Biochemist: What is the target, and where does the antibody sit?

Structural biologist: It is a DNA methyltransferase from Actinomycetota, and the antibody Fv is modelled against a patch of helices and adjoining loops. Every structure and outcome here reflects a prediction of the interface rather than a laboratory measurement.

Biochemist: These are the sequences, numbered sequentially along each chain.

Target: MRDPSVRDERVLAVVSLVPPGNLVSYGDIAELLGECGFSCTARQVARALSEFGSSVPWWRVVQSGGTLAEQVLARARESLAAEGVVTDGRRVDLKGRRWHPDLDEVRAALAGSGLL

Starting antibody: VH: EVQLVESGGGLVQPGGSLRLSCAASGFTFSDYFMNWVRQAPGKGLEWVGEILTKRDGYTTHYAESVKGRFTISRDDSKNSLYLQMNSLKTEDTAVYYCARAEFDGDGPYDENSYFQPWGQGTTVTVSS VL: DIVMTQTPLSLSVTPGQPASISCKSSQSLNFIGYGPQLNWVLQKPGQSPQRLIYEASNRDSGVPDRFSGSGSGTDFTLKISRVEAEDVGVYYCMQYYDLTTFGQGTKLEIK

Folding the sequences together gives this model.
Amino acid sequence: MRDPSVRDERVLAVVSLVPPGNLVSYGDIAELLGECGFSCTARQVARALSEFGSSVPWWRVVQSGGTLAEQVLARARESLAAEGVVTDGRRVDLKGRRWHPDLDEVRAALAGSGLL
Amino acid sequence: EVQLVESGGGLVQPGGSLRLSCAASGFTFSDYFMNWVRQAPGKGLEWVGEILTKRDGYTTHYAESVKGRFTISRDDSKNSLYLQMNSLKTEDTAVYYCARAEFDGDGPYDENSYFQPWGQGTTVTVSS
Amino acid sequence: DIVMTQTPLSLSVTPGQPASISCKSSQSLNFIGYGPQLNWVLQKPGQSPQRLIYEASNRDSGVPDRFSGSGSGTDFTLKISRVEAEDVGVYYCMQYYDLTTFGQGTKLEIK
Repeated sequence: MRDPSVRDERVLAVVSLVPPGNLVSYGDIAELLGECGFSCTARQVARALSEFGSSVPWWRVVQSGGTLAEQVLARARESLAAEGVVTDGRRVDLKGRRWHPDLDEVRAALAGSGLL
Repeated sequence: EVQLVESGGGLVQPGGSLRLSCAASGFTFSDYFMNWVRQAPGKGLEWVGEILTKRDGYTTHYAESVKGRFTISRDDSKNSLYLQMNSLKTEDTAVYYCARAEFDGDGPYDENSYFQPWGQGTTVTVSS
Repeated sequence: DIVMTQTPLSLSVTPGQPASISCKSSQSLNFIGYGPQLNWVLQKPGQSPQRLIYEASNRDSGVPDRFSGSGSGTDFTLKISRVEAEDVGVYYCMQYYDLTTFGQGTKLEIK
């Protein structure tokens, strides 16, 4: 198992900010980091969560169409239900629950963690 | 409708150089990572390298066997991918393919873009 | 680098019989929020490679349903329920979890 890179740590820090009951896509996290000046792809977000995401609310991060992957569905559904988020098969209401942070809040969180 | 066409292959002596091109059409080329893959005669597929998009700084990665000798570049205004091959060896003899990889554009993630489509290939022969 | 190991490397099958190809990776290809980062690719004689399966189990458009992919983690399988003459060629697994690497290929022939 490799050590997390600075990019991995930035992904984890931003995902940790997503409030209970809110959702984002992998691309949303990447876009937020990009707006802070840090290159990131949706795929790199997914990799960081796959390898280091056990301590962050990874279940709040979904595919852009509001879809959960089959292999994580059971675990994600349980955590989402505890937050009042209903799943319909593999789907969740990304549009209705989308997290829209103030970019200054994201920057402040990154600064507080020494990740700027 | 989505197409990739490689060109620039030929016969070259060991130590020589050659530049391959890949022309893309039918998709928004600038939104995708691009790859080069090669296949030596009678052998399997071997990944050569990748180039990311402008938003990732056009970062490149290479297989160890070509690192330091090959350079991948792209021109998004011409929908074109390039492979500059220097210090060629007989082991570099192969059909070279370009391939589309990860979507990295604005908007919905395209999860099924990896290594589809493939081009028709261009043949490089390195021989004395 | 992630090493991809295919078995068998060669397969000779009577038409109508099933075929199975194994692919093992040196580390997990599981990807949170997505399917495993593994594709199956077929190269028919004299042709360019074409993708058959993405994310371990999803058939591409136009791929017959006699082809199925399965597996997760480090162990993956491509099955052909009834081999036809048009299925001849070399089958590759490939990973795209971290950079890209291919298996050695499995040559499928008809007896």

Does heavy-chain Y114N with light-chain Y97L improve binding?

Structural biologist: No, predicted binding declines sharply. Heavy-chain Y114 packs against and hydrogen-bonds to target R43, and light-chain Y97 does likewise with target E51. The mutant cannot be placed reliably, so its contacts are unknown. The parent sequence, meaning the best so far, stays unchanged.

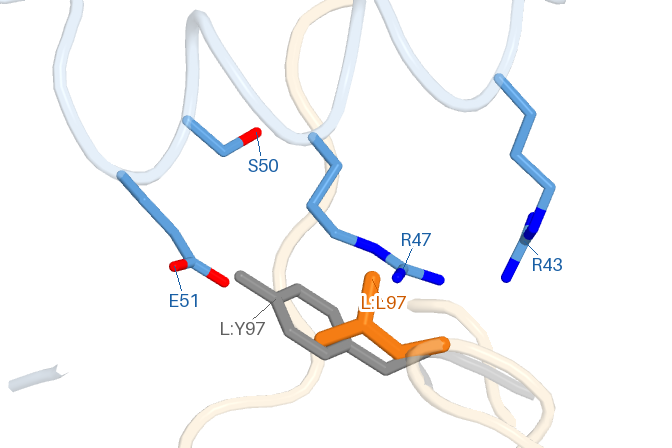
Light-chain Y97L overlaid on the parent's pose, with the old side chain gray, the new one orange, and target R43, R47, S50 and E51 blue. Here and below, any dashes link polar atoms that lie close in one sampled model; the text goes by what most predictions agree on, which may be fewer bonds.

Biochemist: Is the light-chain F31L mutant a better binder?

Structural biologist: Yes, it is predicted to be far better, and becomes the parent sequence. Leucine keeps the packing against target A46 and R47 and the backbone hydrogen bond to target Q71. It loses contact with target R43, and heavy-chain D56 loses its bond to target S39. A smaller hydrophobic group may fit this helix more comfortably, though the contacts alone don't explain the gain.

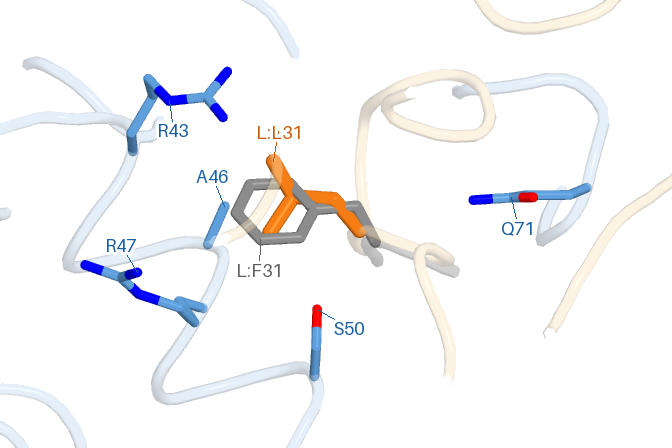
Light-chain F31L beside target R43, A46, R47 and Q71.

Biochemist: What do heavy-chain D56H and E111P do to binding?

Structural biologist: They strengthen predicted binding, and both carry forward. Histidine rests against target T41, in a loop the aspartate only grazed, while position 111 makes no steady contact either way. Heavy-chain Y109 also gains packing with target Q63, and light-chain Y34 with target R43. Neither substitution can take sole credit.

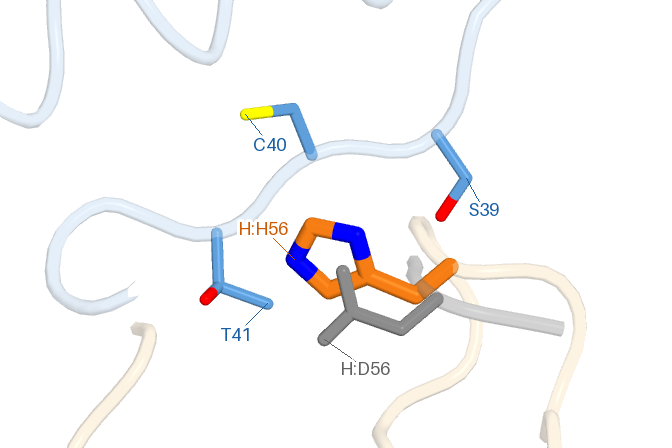
Heavy-chain D56H beside target S39, C40 and T41.

Biochemist: Does heavy-chain Y114W with light-chain Y97D improve on that parent sequence?

Structural biologist: No, modelled binding falls steeply. Tryptophan still lies against target R43 but lacks the hydrogen bond. Aspartate forms a salt bridge to target R47, giving up tyrosine's packing and its bond to target E51. Light-chain L31 also loses its backbone bond to target Q71.

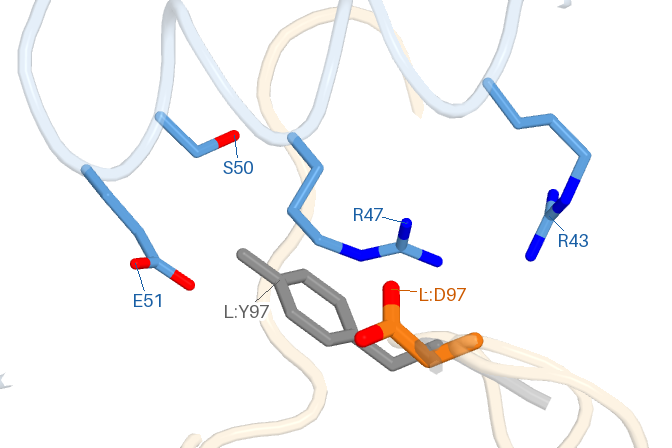
Light-chain Y97D beside target R47 and E51.

Biochemist: Do heavy-chain H56D and light-chain Y97L make a better binder?

Structural biologist: No, a much poorer one is predicted. Aspartate trades packing on target T41 for a hydrogen bond to target S39. Leucine makes a backbone bond to target R43 but lets go of target R47 and E51, perhaps because it lacks tyrosine's reach and hydroxyl.

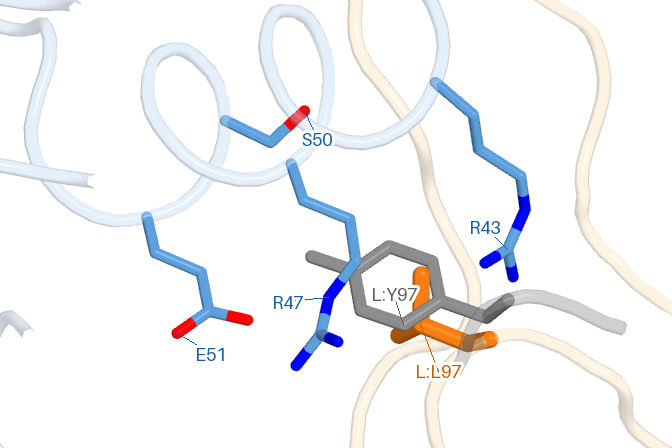
Light-chain Y97L beside target R43, R47 and E51.

Biochemist: What is the effect of light-chain I32P and Q37L?

Structural biologist: They greatly weaken predicted binding. Isoleucine nestles among target A46, L49, S50, W58 and V72, with a backbone bond to that serine, while glutamine hydrogen-bonds to target R43. No dependable pose emerges for the mutant. Proline lacks a backbone NH and leucine has no polar side chain, so either could be disruptive.

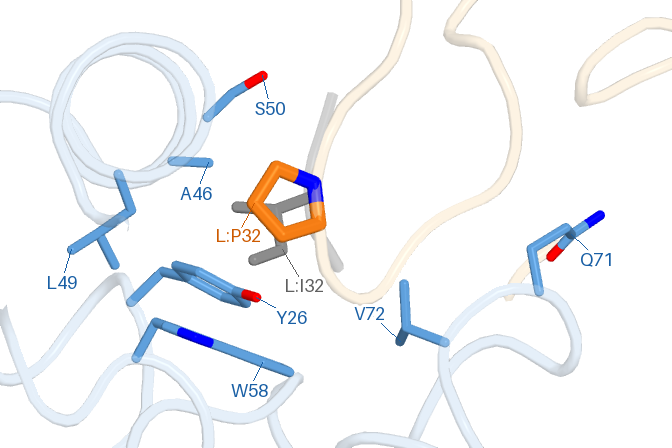
Light-chain I32P among target A46, L49, S50, W58 and V72.

Biochemist: Is binding improved by heavy-chain H56T with light-chain L31Q?

Structural biologist: No, it is expected to decline a great deal. Threonine exchanges packing on target T41 for a backbone bond to target S39. Glutamine still meets target A46 and R47, but loses target R43 and the bond to target Q71. A polar amide may suit this spot less well than leucine, though the pairing leaves that open.

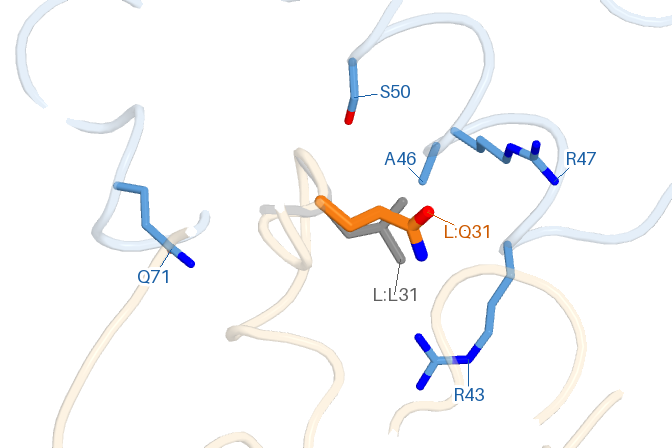
Light-chain L31Q beside target R43, A46, R47 and Q71.

Biochemist: Is the mutant with heavy-chain E102W and light-chain Y34I better?

Structural biologist: No, it is a far poorer binder in the prediction. Tryptophan covers target A42 and R43 but cannot replace glutamate's salt bridge to that arginine. Isoleucine touches target Q63, abandoning tyrosine's packing on target R43 and A46 and its backbone bond to target Q71.

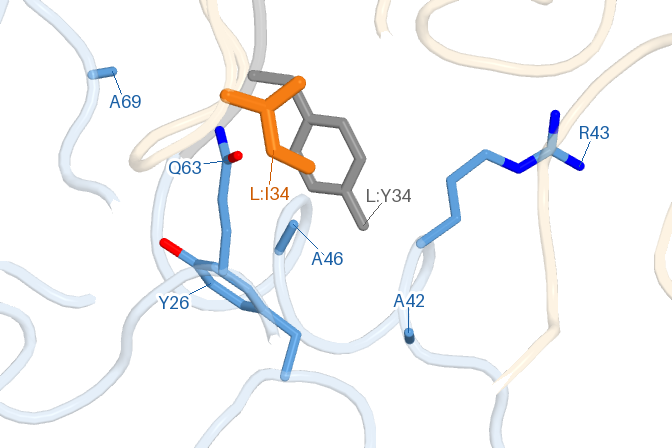
Light-chain Y34I beside target R43, A46 and Q63.

Biochemist: What does heavy-chain T53N do?

Structural biologist: Nothing notable; predicted binding holds steady. Neither residue contacts the target consistently, which probably explains it. The parent sequence keeps threonine.

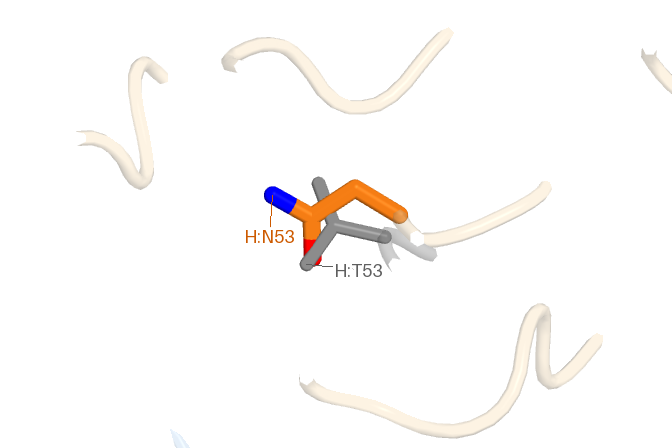
Heavy-chain T53N, with no target residue near enough to draw.

Biochemist: Does heavy-chain Y114E with light-chain Y97R improve binding?

Structural biologist: No, computed binding declines. The tyrosines' packing and hydrogen bonds give way to salt bridges, glutamate with target R43 and arginine with target E51. However, the new arginine sits near the positive target R47, and light-chain Y96 loses its backbone bond to target R43. Repulsion and lost packing may outweigh the new charge pairs.

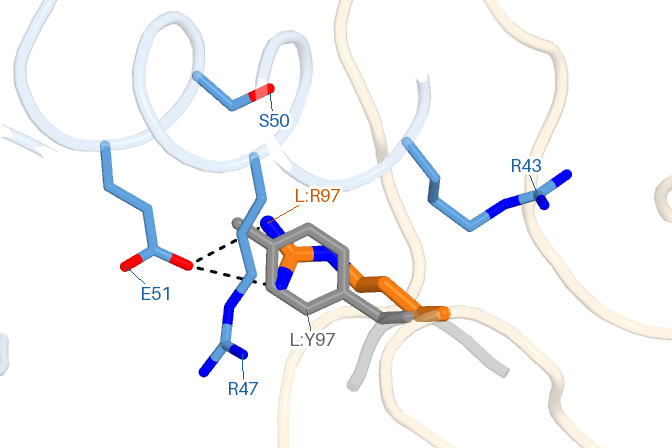
Light-chain Y97R beside target R47 and E51.

Biochemist: Is heavy-chain H56Q a better binder than the parent sequence?

Structural biologist: No, they are predicted to be on par, so histidine stays. Glutamine preserves the packing against target T41 and adds hydrogen bonds to target S39 and the backbone of target C40. Extra bonds to this loop apparently bring little.

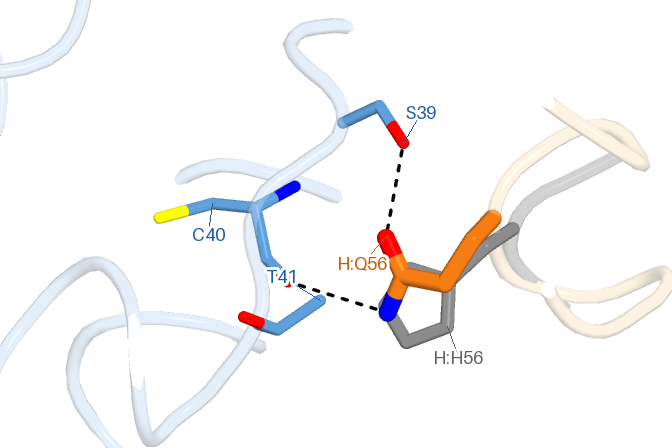
Heavy-chain H56Q beside target S39, C40 and T41.

Biochemist: What happens with heavy-chain E102Y and light-chain Y97L?

Structural biologist: Modelled binding weakens greatly. The new tyrosine keeps packing against target R43 but loses the salt bridge. Leucine only brushes target R43 and R47, leaving target E51 without its tyrosine partner. Either loss could matter.

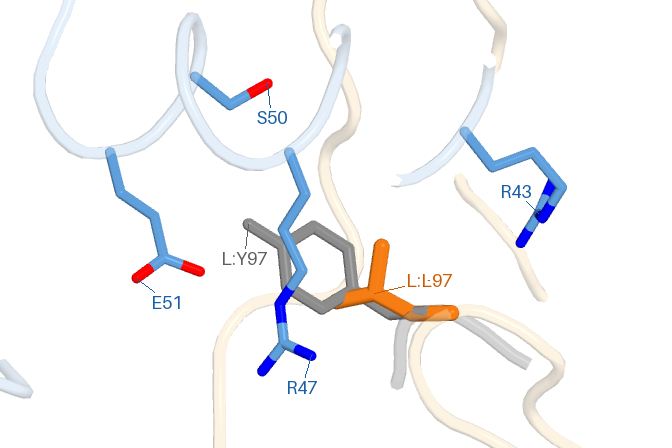
Light-chain Y97L near target R43, R47 and E51.

Biochemist: Does light-chain N30D improve binding?

Structural biologist: No, predicted binding is about level, and asparagine stays. Both residues merely skim target S50 and Q71, so the added charge probably has little to act on.

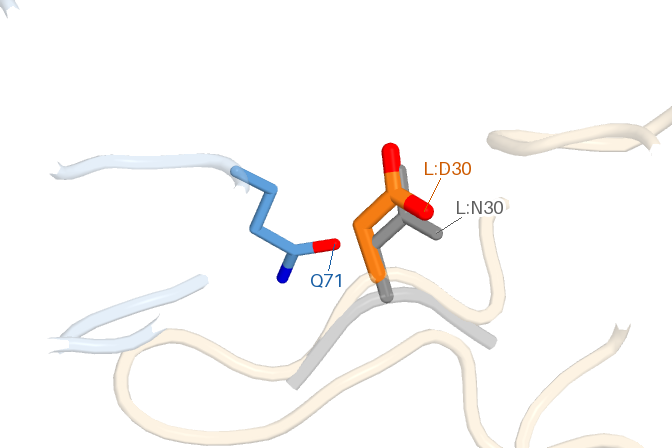
Light-chain N30D near target Q71.

Biochemist: Do light-chain I32W and D98Q give a better binder?

Structural biologist: No, the prediction is much poorer. Tryptophan retains most of isoleucine's contacts and adds a backbone bond to target Y26, but loses target A46. Glutamine replaces the salt bridge to target R47 with a hydrogen bond, and light-chain Y97 stops packing against target E51. Added bulk, lost charge or both may be responsible.

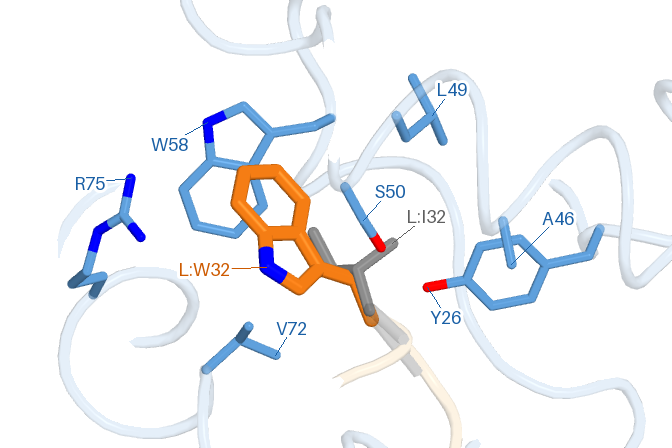
Light-chain I32W among target Y26, A46, L49, S50, W58 and V72.

Biochemist: What do heavy-chain F33T and P108T do to binding?

Structural biologist: They strengthen it in the prediction, and both enter the parent sequence. Position 33 gives up target T41, while threonine 108 settles against target S64, which proline hardly reached. Heavy-chain R55 gains a salt bridge to target E31. Heavy-chain Y109 leaves target Q63 to pack against target A42 and hydrogen-bond to target R43, as heavy-chain E102 and Y114 stop packing on that arginine. The benefit may come from this wider rearrangement.

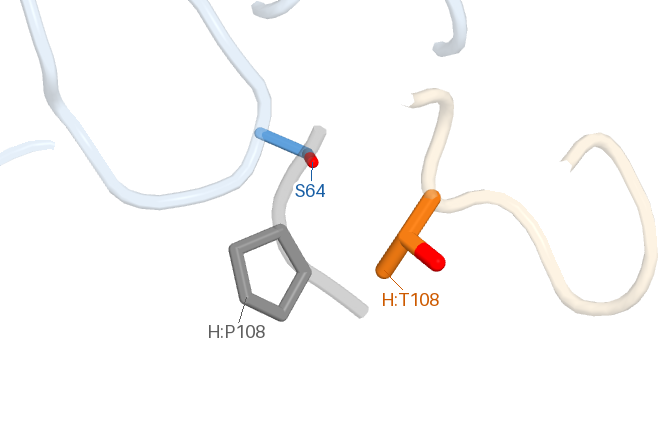
Heavy-chain P108T beside target S64, with the previous binder overlaid on the new pose.

Biochemist: Do light-chain Y96N and Y97I improve on that?

Structural biologist: No, expected binding declines. Asparagine loses position 96's backbone bond to target R43. Isoleucine makes one there and still packs against target R47, but loses its backbone bond to that residue and its hold on target E51. Heavy-chain Y109 and light-chain Q37 also lose their bonds to target R43.

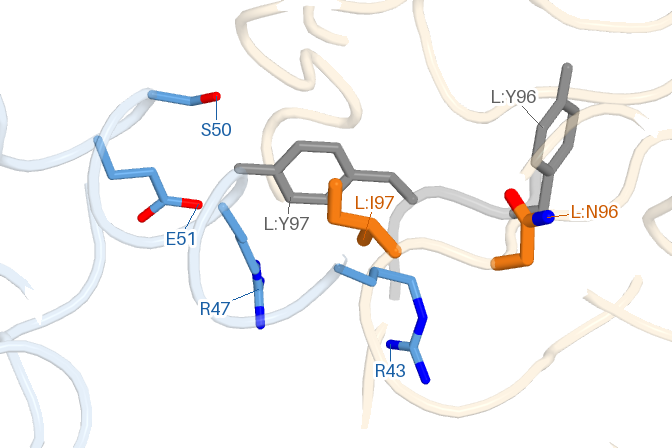
Light-chain Y96N and Y97I beside target R43, R47 and E51.

Biochemist: Which design comes out best overall?

Structural biologist: The one carrying light-chain F31L and heavy-chain F33T, D56H, P108T and E111P. It is predicted to bind far better than the start, with a confidently modelled interface.

Its sequence is: VH: EVQLVESGGGLVQPGGSLRLSCAASGFTFSDYTMNWVRQAPGKGLEWVGEILTKRHGYTTHYAESVKGRFTISRDDSKNSLYLQMNSLKTEDTAVYYCARAEFDGDGTYDPNSYFQPWGQGTTVTVSS VL: DIVMTQTPLSLSVTPGQPASISCKSSQSLNLIGYGPQLNWVLQKPGQSPQRLIYEASNRDSGVPDRFSGSGSGTDFTLKISRVEAEDVGVYYCMQYYDLTTFGQGTKLEIK

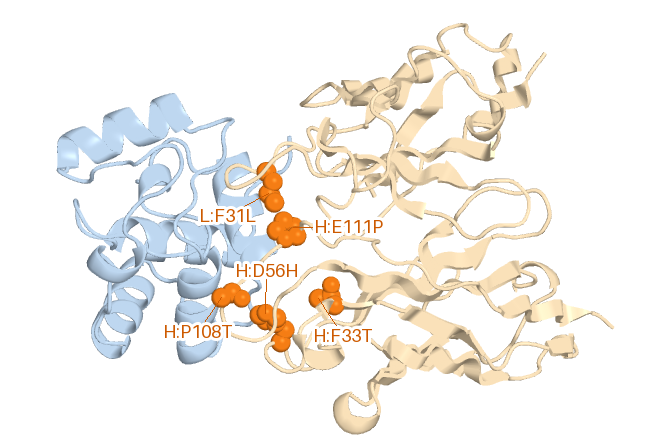
The whole final complex, with the target pale blue, the binder pale orange, and side chains that differ from the start as orange spheres.

Biochemist: So what does this target want from a binder?

Structural biologist: The predictions favor acidic partners for two target arginines: heavy-chain E102 for R43 and light-chain D98 for R47. Target R43 also takes hydrogen bonds from heavy-chain Y109, light-chain Q37 and the backbone of light-chain Y96. A tyrosine at light-chain 97 spans target R47 and E51, offering both a ring and a hydroxyl.

They also favor aliphatic side chains in the first light-chain binding loop: L31 against target A46 and R47, and I32 against target L49, S50 and W58. Light-chain G33 and Y34 add backbone bonds. On the heavy-chain side, histidine or glutamine at 56 suits target T41, T108 meets target S64, and R55 pairs with target E31.

They argue against aromatics in place of light-chain L31, I32 or heavy-chain E102, and against replacing light-chain Y97 or heavy-chain Y114, even for a new salt bridge. Of those cautions, only leucine over phenylalanine at light-chain 31 rests on a single substitution; the rest are inferred from paired changes.